# Single substitutions in an antibody Fv against a nucleoside phosphorylase

The target was pyrimidine/purine nucleoside phosphorylase from Betaproteobacteria.

Target sequence: MSITEKIDGIAVATKANVYFDGKCVSHGIQFADGTKKSVGVILPATLTFNTGAPEVMEGVAGSCRVRLKGPDGEPGEWKTYGAGQSFDVPGNSSFDIEVSGEPYHYICHFG

Starting Fv, with heavy (HC) and light (LC) chains each numbered sequentially: VH: QVQLKESGPGLVAPSQSLSITCTVSGFSLTQWPVHWVRQPPGKGLEWLGVIDYNGDARYNSALMSRLSINRDNSKSQVFLKLNSLQTDDTAIYYCARQWGHHPEGYDYWGQGTLVTVSA VL: DIQMTQSPASLSASVGETVTITCRASENIYDYLAWYQHKQGKSPQLLVYNAKNLLEGVPSRFSGSGSGTQFSLKINSLQPEDFGSYYCQHNDPYRQTFGGGTKLEIK

Folding the sequences together gives this model.
């Protein structure tokens, strides 16, 4: 299990995505082959994100608790994820993420 | 249930301003960007602009000097304003919800409202 | 700005036929392309995102293909409900451009 510390050879969108009054900040990134991802940080908070296409959240630093929405719309159980761990989010869905103490840093893979 | 509905003036005179309200339900404007698209009679779709989950707007460059998009989160409304109307601004105007965080398409659209610009 | 050239502008076909609509971008847009169906008197409906992925609920007779500057929407075994207009759209964080549309009419 390794932690991604840097990504080479990408274009980065210099304007950040700022969510929830600054509690989550990310930058879109694009690889030479057109693959798009984002790199971001979530400060201590409990937030709800909604998905279009499916996503994979890869932890870089810090930790979080996550609960996914089930097919019936009811929240699932909280699970903890830290640096080097990933979690999948289904498309057309949502998840709650809780960050306590230290910021949670991540790479979002989507599409 | 996700719904969007446009409400506009119908008929407006040239040189005046157009104001259209998009009322949404079933989702929060702070979590879903809303786009505006128009279709002039007999022509194709034209993207006008977007308001993101922060309330920041971005516009079609050809129209940005005349166009503004604002919202009121407490009323679940997005507002389109187009100034200095010309007859070629006649179109059906739509609001549409962005599918997901990233601009992959619009999954729900309003029914559209026809605005005619005529003397 | 990105120019999206869609062809043909109109197309006549019979139920049961297979048709292909194309869209060309003026520069490399990778797979940042969506397809919409727009029936007269109704709102547009998203069919395909990221060039190739069907939205849930879209019939499997629709398929999207292409990358870079050349893209296609293929409709196998046309059904009566498939007649209407189709639009491609380039969609990324900075630019949104629709193609000129293709009107698909019953022969």
């Amino acid at each position: 299990m390794s932690i991604t510390e840097k990504i080479d050879g990408i274009a980065v969108a210099t304007k950040a995505n700022v969510y929830f009054d600054g509690k989550c900040v990310s930058h879109g990134i694009q690889f030479a082959d057109g693959t798009k991802k984002s790199v971001g940080v979530i400060l201590p908070a409990t937030l709800t994100f909604n998905t279009g296409a499916p996503e994979v959240m890869e932890g870089v630093a810090g930790s979080c608790r996550v609960r996914l929405k089930g097919p019936d719309g009811e929240p699932g159980e909280w699970k903890t994820y830290g640096a080097g761990q990933s979690f999948d989010v289904p498309g057309n869905s949502s998840f709650d993420i809780e960050v306590s103490g230290e910021p949670y840093h991540y790479i979002c893979h989507f599409g | 249930q996700v719904q969007l509905k446009e409400s506009g003036p119908g008929l407006v005179a040239p040189s005046q301003s157009l104001s259209i309200t998009c009322t949404v339900s079933g989702f929060s404007l702070t979590q879903w960007p809303v786009h505006w698209v128009r279709q002039p009679p007999g022509k194709g779709l034209e993207w006008l602009g977007v308001i993101d989950y922060n309330g920041d707007a971005r516009y079609n460059s050809a129209l940005m000097s005349r166009l503004s998009i604002n919202r009121d989160n407490s009323k679940s409304q997005v507002f389109l304003k187009l100034n200095s109307l010309q007859t070629d601004d006649t179109a059906i105007y739509y609001c549409a919800r962005q599918w997901g965080h990233h601009p992959e398409g619009y999954d729900y659209w309003g029914q559209g409202t026809l605005v005619t610009v005529s003397a | 700005d990105i120019q999206m050239t869609q062809s043909p502008a109109s197309l006549s076909a019979s139920v049961g036929e297979t048709v292909t609509i194309t869209c060309r971008a003026s520069e490399n847009i990778y797979d940042y392309l969506a397809w919409y169906q727009h029936k007269q008197g109704k709102s547009p409906q998203l069919l395909v995102y990221n060039a190739k992925n069907l939205l849930e609920g879209v019939p499997s007779r629709f398929s999207g293909s292409g990358s870079g500057t050349q893209f296609s929407l293929k409709i196998n075994s046309l059904q009566p409900e498939d007649f209407g207009s189709y639009y491609c759209q380039h969609n990324d964080p900075y630019r949104q451009t629709f193609g000129g549309g293709t009107k698909l009419e019953i022969k």

All structures and outcomes below were predicted by a structural model, and none was verified by experiment.

## 1. LC Tyr49 to Phe

Phenylalanine in place of LC Tyr49 greatly reduced predicted binding. This framework tyrosine had only grazed target Ala53 and Pro54, yet without its hydroxyl the Fv could not be placed reliably. Such light contacts did not explain the loss.

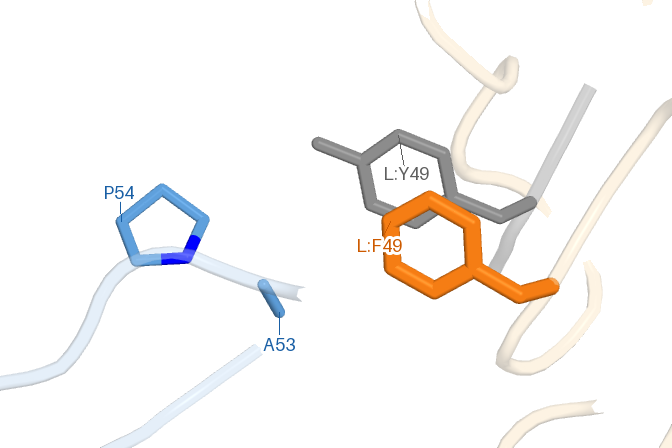
Phenylalanine (orange) in place of LC Tyr49 (gray), with target Ala53 and Pro54 (blue). Throughout, dashed lines are the polar contacts of just the one model drawn; the description keeps to bonds found in a majority of the models.

## 2. HC Pro103 to Asp

With aspartate in place of HC Pro103, predicted affinity rose, and this design became the parent sequence. Either residue at this CDR-H3 position only brushed target Lys36, although the carboxylate may have added electrostatic attraction. Elsewhere, HC Tyr53 gained a hydrogen bond to target Asn17, while HC Asn54 lost its packing against target Val18.

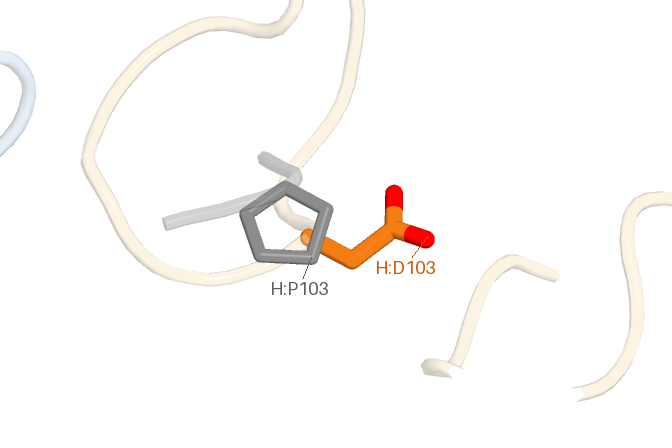
Aspartate in place of HC Pro103, with no target residue near enough to show.

## 3. HC Trp99 to Asn

Asparagine in place of HC Trp99 sharply lowered predicted affinity. The CDR-H3 tryptophan had rested against target Gly52 and Ala53 and hydrogen-bonded to Asn92; the variant gave no dependable complex. A small amide probably could not replace the broad indole surface against this loop.

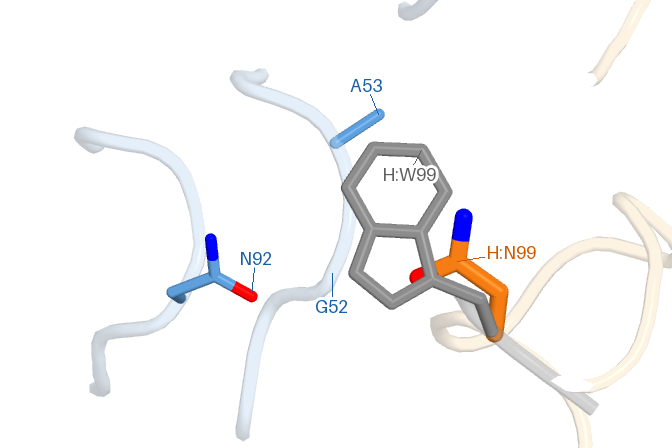
Asparagine in place of HC Trp99, with target Gly52, Ala53 and Asn92.

## 4. HC Gly100 to Pro

Proline in place of HC Gly100 left predicted binding much reduced. The CDR-H3 glycine had scarcely touched target Gly52, and with proline the binding mode became uncertain. The ring may have prevented a backbone conformation that the loop needed.

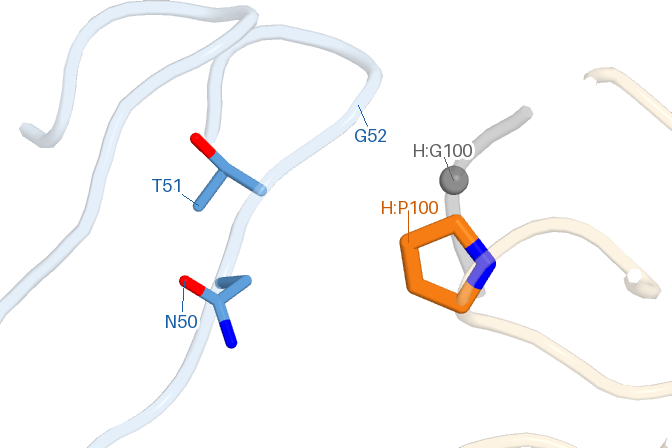
Proline in place of HC Gly100, with target Asn50, Thr51 and Gly52.

## 5. LC Tyr49 to Ile

With isoleucine in place of LC Tyr49, predicted affinity fell steeply. In the parent sequence the tyrosine now lay against target Ala53, whereas the variant had no trustworthy placement. Together with the phenylalanine result, this suggested that hydrophobicity alone was insufficient here.

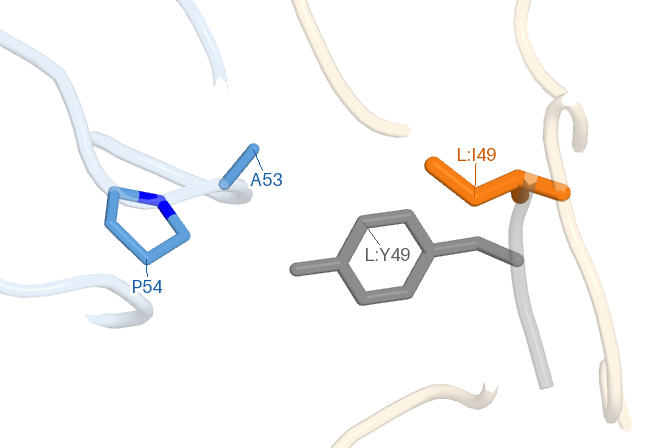
Isoleucine in place of LC Tyr49, with target Ala53 and Pro54.

## 6. HC His102 to Asn

Asparagine in place of HC His102 improved predicted binding and was carried forward. This CDR-H3 residue kept the histidine's contact with target Phe110 and now also met Lys36, through packing and a hydrogen bond from its own backbone. The smaller side chain may have let the loop settle closer.

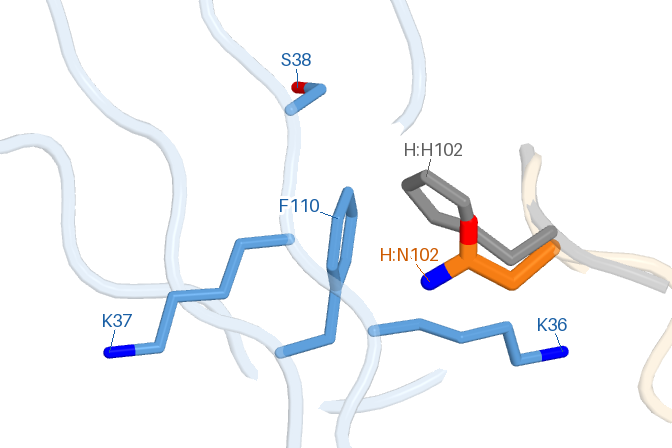
Asparagine in place of HC His102, with target Lys36, Lys37, Ser38 and Phe110.

## 7. HC Gln31 to Glu

Glutamate in place of HC Gln31 left predicted binding essentially unchanged and was not kept. In CDR-H1, it retained the glutamine's packing against target Phe20, reached Phe49 and hydrogen-bonded to the Asn50 backbone. Contact with target Val18 passed from HC Tyr53 to HC Asn54. The cost of desolvating a charge may have offset the gains.

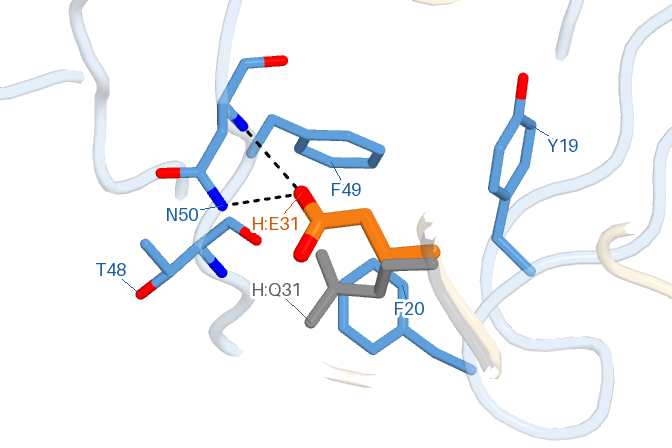
Glutamate in place of HC Gln31, with target Phe20, Phe49 and Asn50.

## 8. HC His101 to Arg

With arginine in place of HC His101, predicted affinity was much higher, giving a new parent sequence. The CDR-H3 histidine had hydrogen-bonded to the target Asn50 backbone. Arginine instead formed a salt bridge with target Glu55, hydrogen-bonded to Tyr19 and lay against Tyr19 and Phe49. Its length and charge appeared to suit an acidic residue with aromatic neighbors.

HC Glu104 also gained a hydrogen bond to the target Ala53 backbone. HC Tyr53 released target Asn17 and Val18, and HC Asn54 took up the latter.

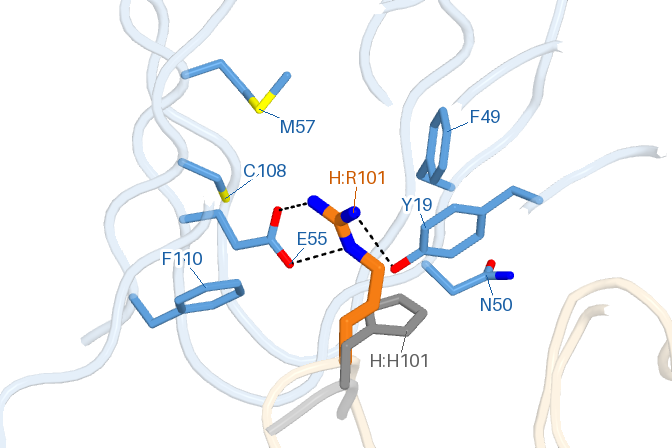
Arginine in place of HC His101, with target Tyr19, Phe49, Asn50 and Glu55.

## 9. HC Arg101 to Ser

Serine in place of HC Arg101 severely reduced predicted binding. It only skimmed target Tyr19, Glu55 and Phe110, apparently too short to replace the aromatic packing and lacking the charge for a salt bridge. The bond from HC Glu104 to target Ala53 disappeared too.

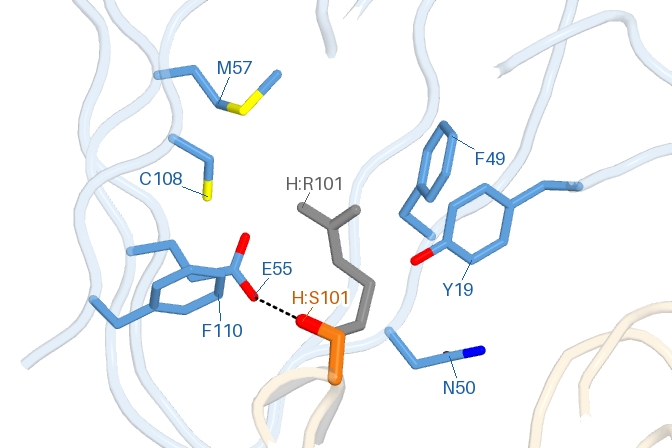
Serine in place of HC Arg101, with target Tyr19, Phe49, Glu55 and Phe110.

## 10. HC Gly100 to Ser

With serine in place of HC Gly100, predicted affinity fell. Like glycine, serine hardly met the target, but the Fv shifted. Despite new contacts in CDR-H1 and CDR-H2, HC Trp99 lost its bond to target Asn92, and HC Arg101 lost its bond to target Tyr19 and its packing against Phe49. Adding a side chain seemed to disturb both neighbors.

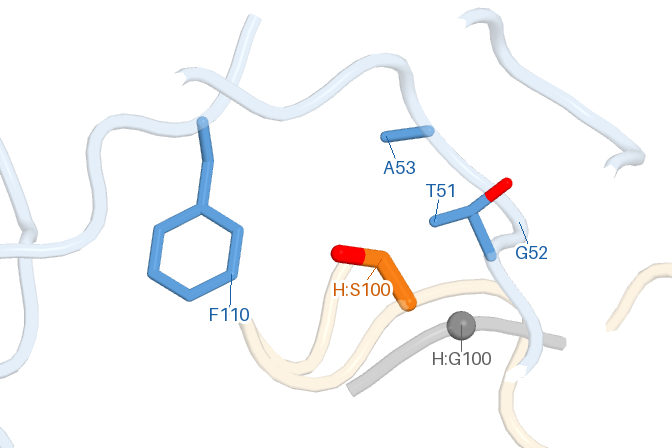
Serine in place of HC Gly100, with target Thr51, Gly52, Ala53 and Phe110.

## 11. HC Arg101 to Trp

Tryptophan in place of HC Arg101 gave far lower predicted affinity. It packed against target Tyr19, Phe49, Glu55, Met57 and Tyr106, with hydrogen bonds to Glu55 and, backbone to backbone, Asn50. However, the salt bridge was gone, and HC Asn102 lost hold of target Lys36. Broader packing apparently could not compensate.

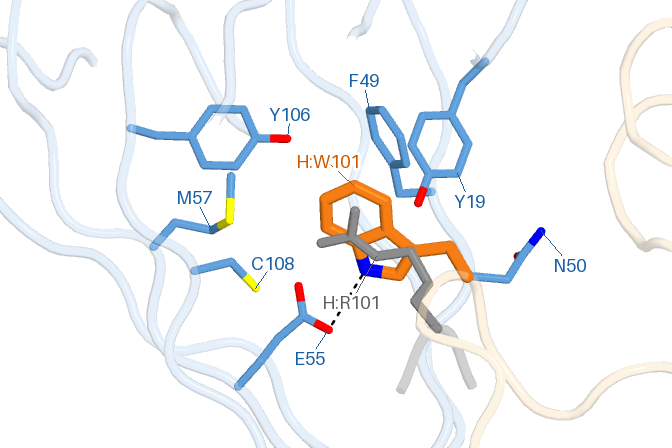
Tryptophan in place of HC Arg101, with target Tyr19, Phe49, Glu55, Met57 and Tyr106.

## 12. HC Gly100 to Ala

Alanine in place of HC Gly100 strongly reduced predicted binding. Glycine had brushed target Thr51 and Gly52; alanine made no lasting contact. HC Trp99, Arg101 and Glu104 lost their hydrogen bonds to target Asn92, Tyr19 and Ala53, respectively. As with proline and serine, the loop seemed to need glycine's size or flexibility.

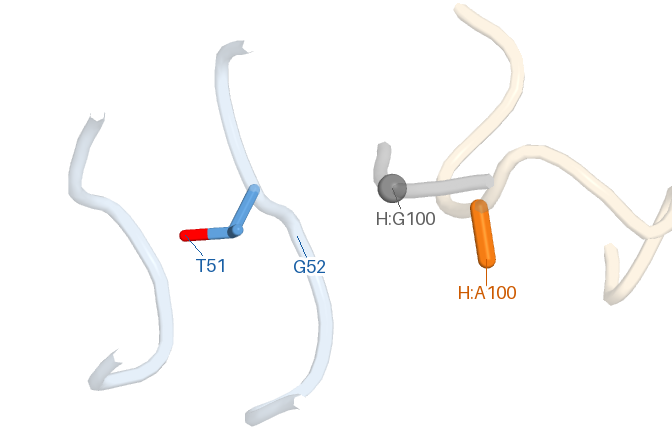
Alanine in place of HC Gly100, with target Thr51 and Gly52.

## 13. LC Tyr32 to Asn

With asparagine in place of LC Tyr32, predicted affinity was lower. The CDR-L1 tyrosine had covered target Gly34 and Lys36 while hydrogen-bonding to Gln30 and the Gly34 backbone. Asparagine bonded to target Gln30 and Lys36 but lost the packing, and neighboring contacts rearranged. Polar bonds alone probably could not replace the ring.

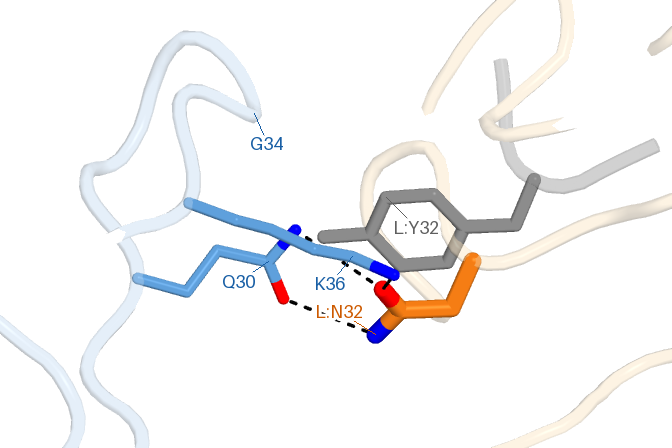
Asparagine in place of LC Tyr32, with target Gln30, Gly34 and Lys36.

## 14. HC Tyr53 to Phe

Phenylalanine in place of HC Tyr53 reduced predicted binding. The CDR-H2 ring still met target Tyr19 and added Asn17, while HC Asn54 traded packing for hydrogen bonds to the target backbone. The cost may have been indirect, since HC Arg101 lost its bond to target Tyr19 and its packing against Phe49.

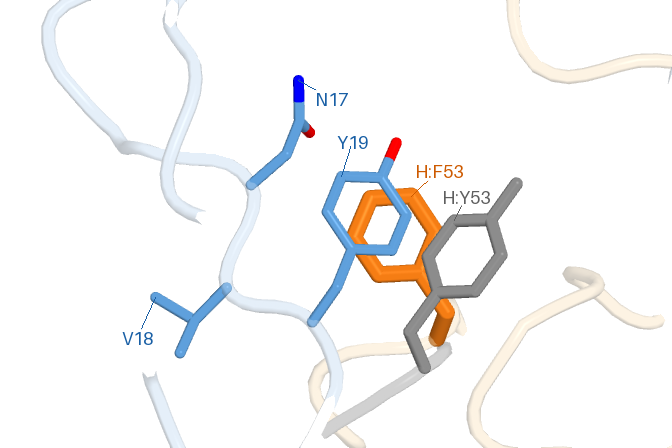
Phenylalanine in place of HC Tyr53, with target Asn17, Val18 and Tyr19.

## 15. LC Tyr94 to Leu

With leucine in place of LC Tyr94, predicted binding was about the same, and the parent sequence stood. The CDR-L3 tyrosine had only grazed target Ala13, and leucine made no persistent contact, suggesting a peripheral position.

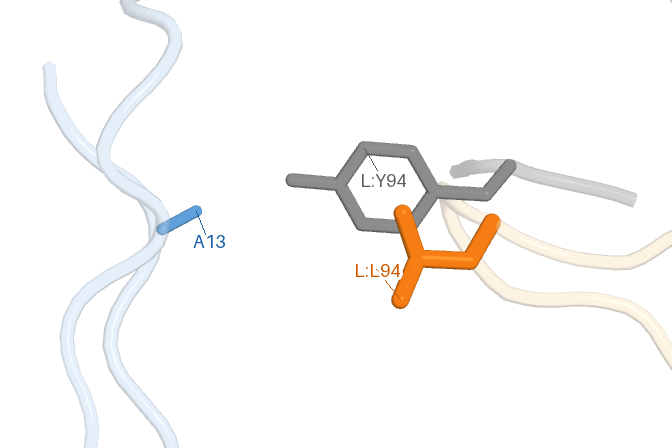
Leucine in place of LC Tyr94, with target Ala13.

## 16. HC Tyr53 to Asp

Aspartate in place of HC Tyr53 made predicted affinity fall sharply. Packing against target Tyr19 dwindled to a faint touch, and HC Arg101 again lost its bond to that residue and its packing against target Phe49. The loss exceeded that with phenylalanine, suggesting that the ring mattered, although the new charge may also have contributed.

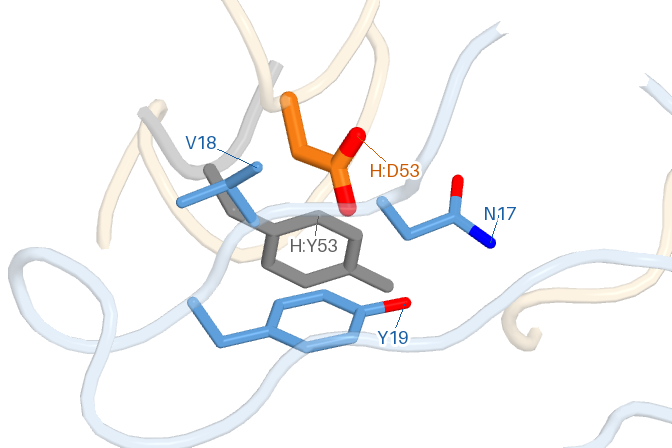
Aspartate in place of HC Tyr53, with target Asn17, Val18 and Tyr19.

## 17. HC Asn102 to Lys

Lysine in place of HC Asn102 greatly reduced predicted binding. Packing against target Lys36 and Phe110 survived, but the backbone hydrogen bond did not, and HC Arg101 loosened from target Tyr19 and Phe49. A long, positive side chain beside target Lys36 plausibly displaced the loop.

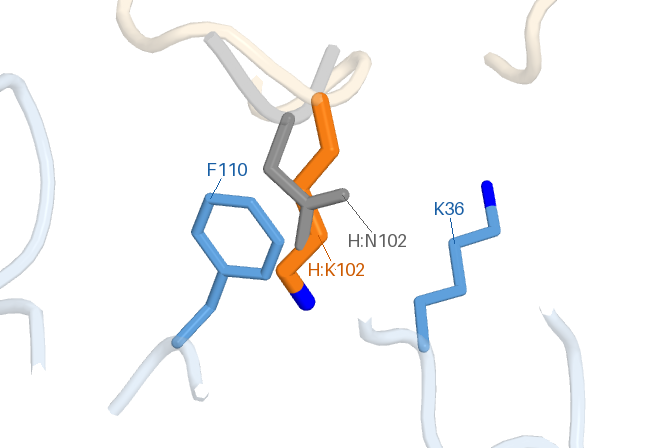
Lysine in place of HC Asn102, with target Lys36 and Phe110.

## The final sequence and what the predictions favor

Design 8 was the best, with far higher predicted affinity than the start and a confidently modelled interface. Its HC carried aspartate in place of Pro103, asparagine in place of His102 and arginine in place of His101.

Final sequence: VH: QVQLKESGPGLVAPSQSLSITCTVSGFSLTQWPVHWVRQPPGKGLEWLGVIDYNGDARYNSALMSRLSINRDNSKSQVFLKLNSLQTDDTAIYYCARQWGRNDEGYDYWGQGTLVTVSA VL: DIQMTQSPASLSASVGETVTITCRASENIYDYLAWYQHKQGKSPQLLVYNAKNLLEGVPSRFSGSGSGTQFSLKINSLQPEDFGSYYCQHNDPYRQTFGGGTKLEIK

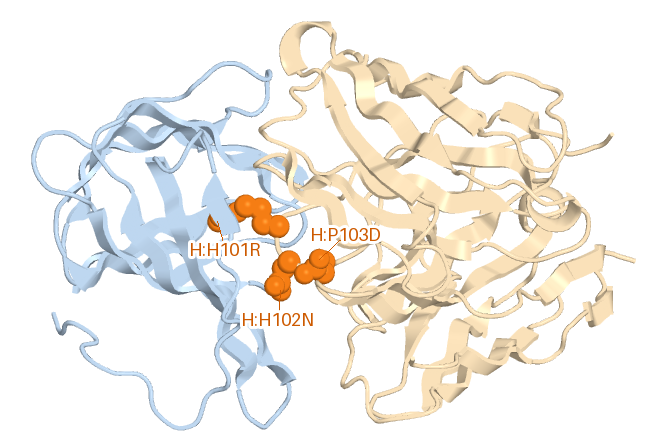
The final complex, with the target pale blue, the binder pale orange and the substituted side chains as orange spheres.

The predictions favored an interface centered on CDR-H3. HC position 101 called for arginine, reaching target Glu55 alongside Tyr19 and Phe49. Around it, they favored a broad aromatic at HC 99 against target Gly52 and Ala53, glycine at HC 100, and a compact amide at HC 102 followed by aspartate at HC 103 near target Lys36. Tyrosine was preferred at HC 53 against target Tyr19, at LC 32 against target Gly34 and Lys36, and at LC 49 beside target Ala53.

They disfavored removing those rings, dropping the hydroxyl at HC 53 or LC 49, adding a side chain at HC 100, or placing lysine at HC 102. Extra contacts alone did not ensure higher predicted affinity, and every design that lost the hydrogen bond from HC Arg101 to target Tyr19 had reduced predicted binding.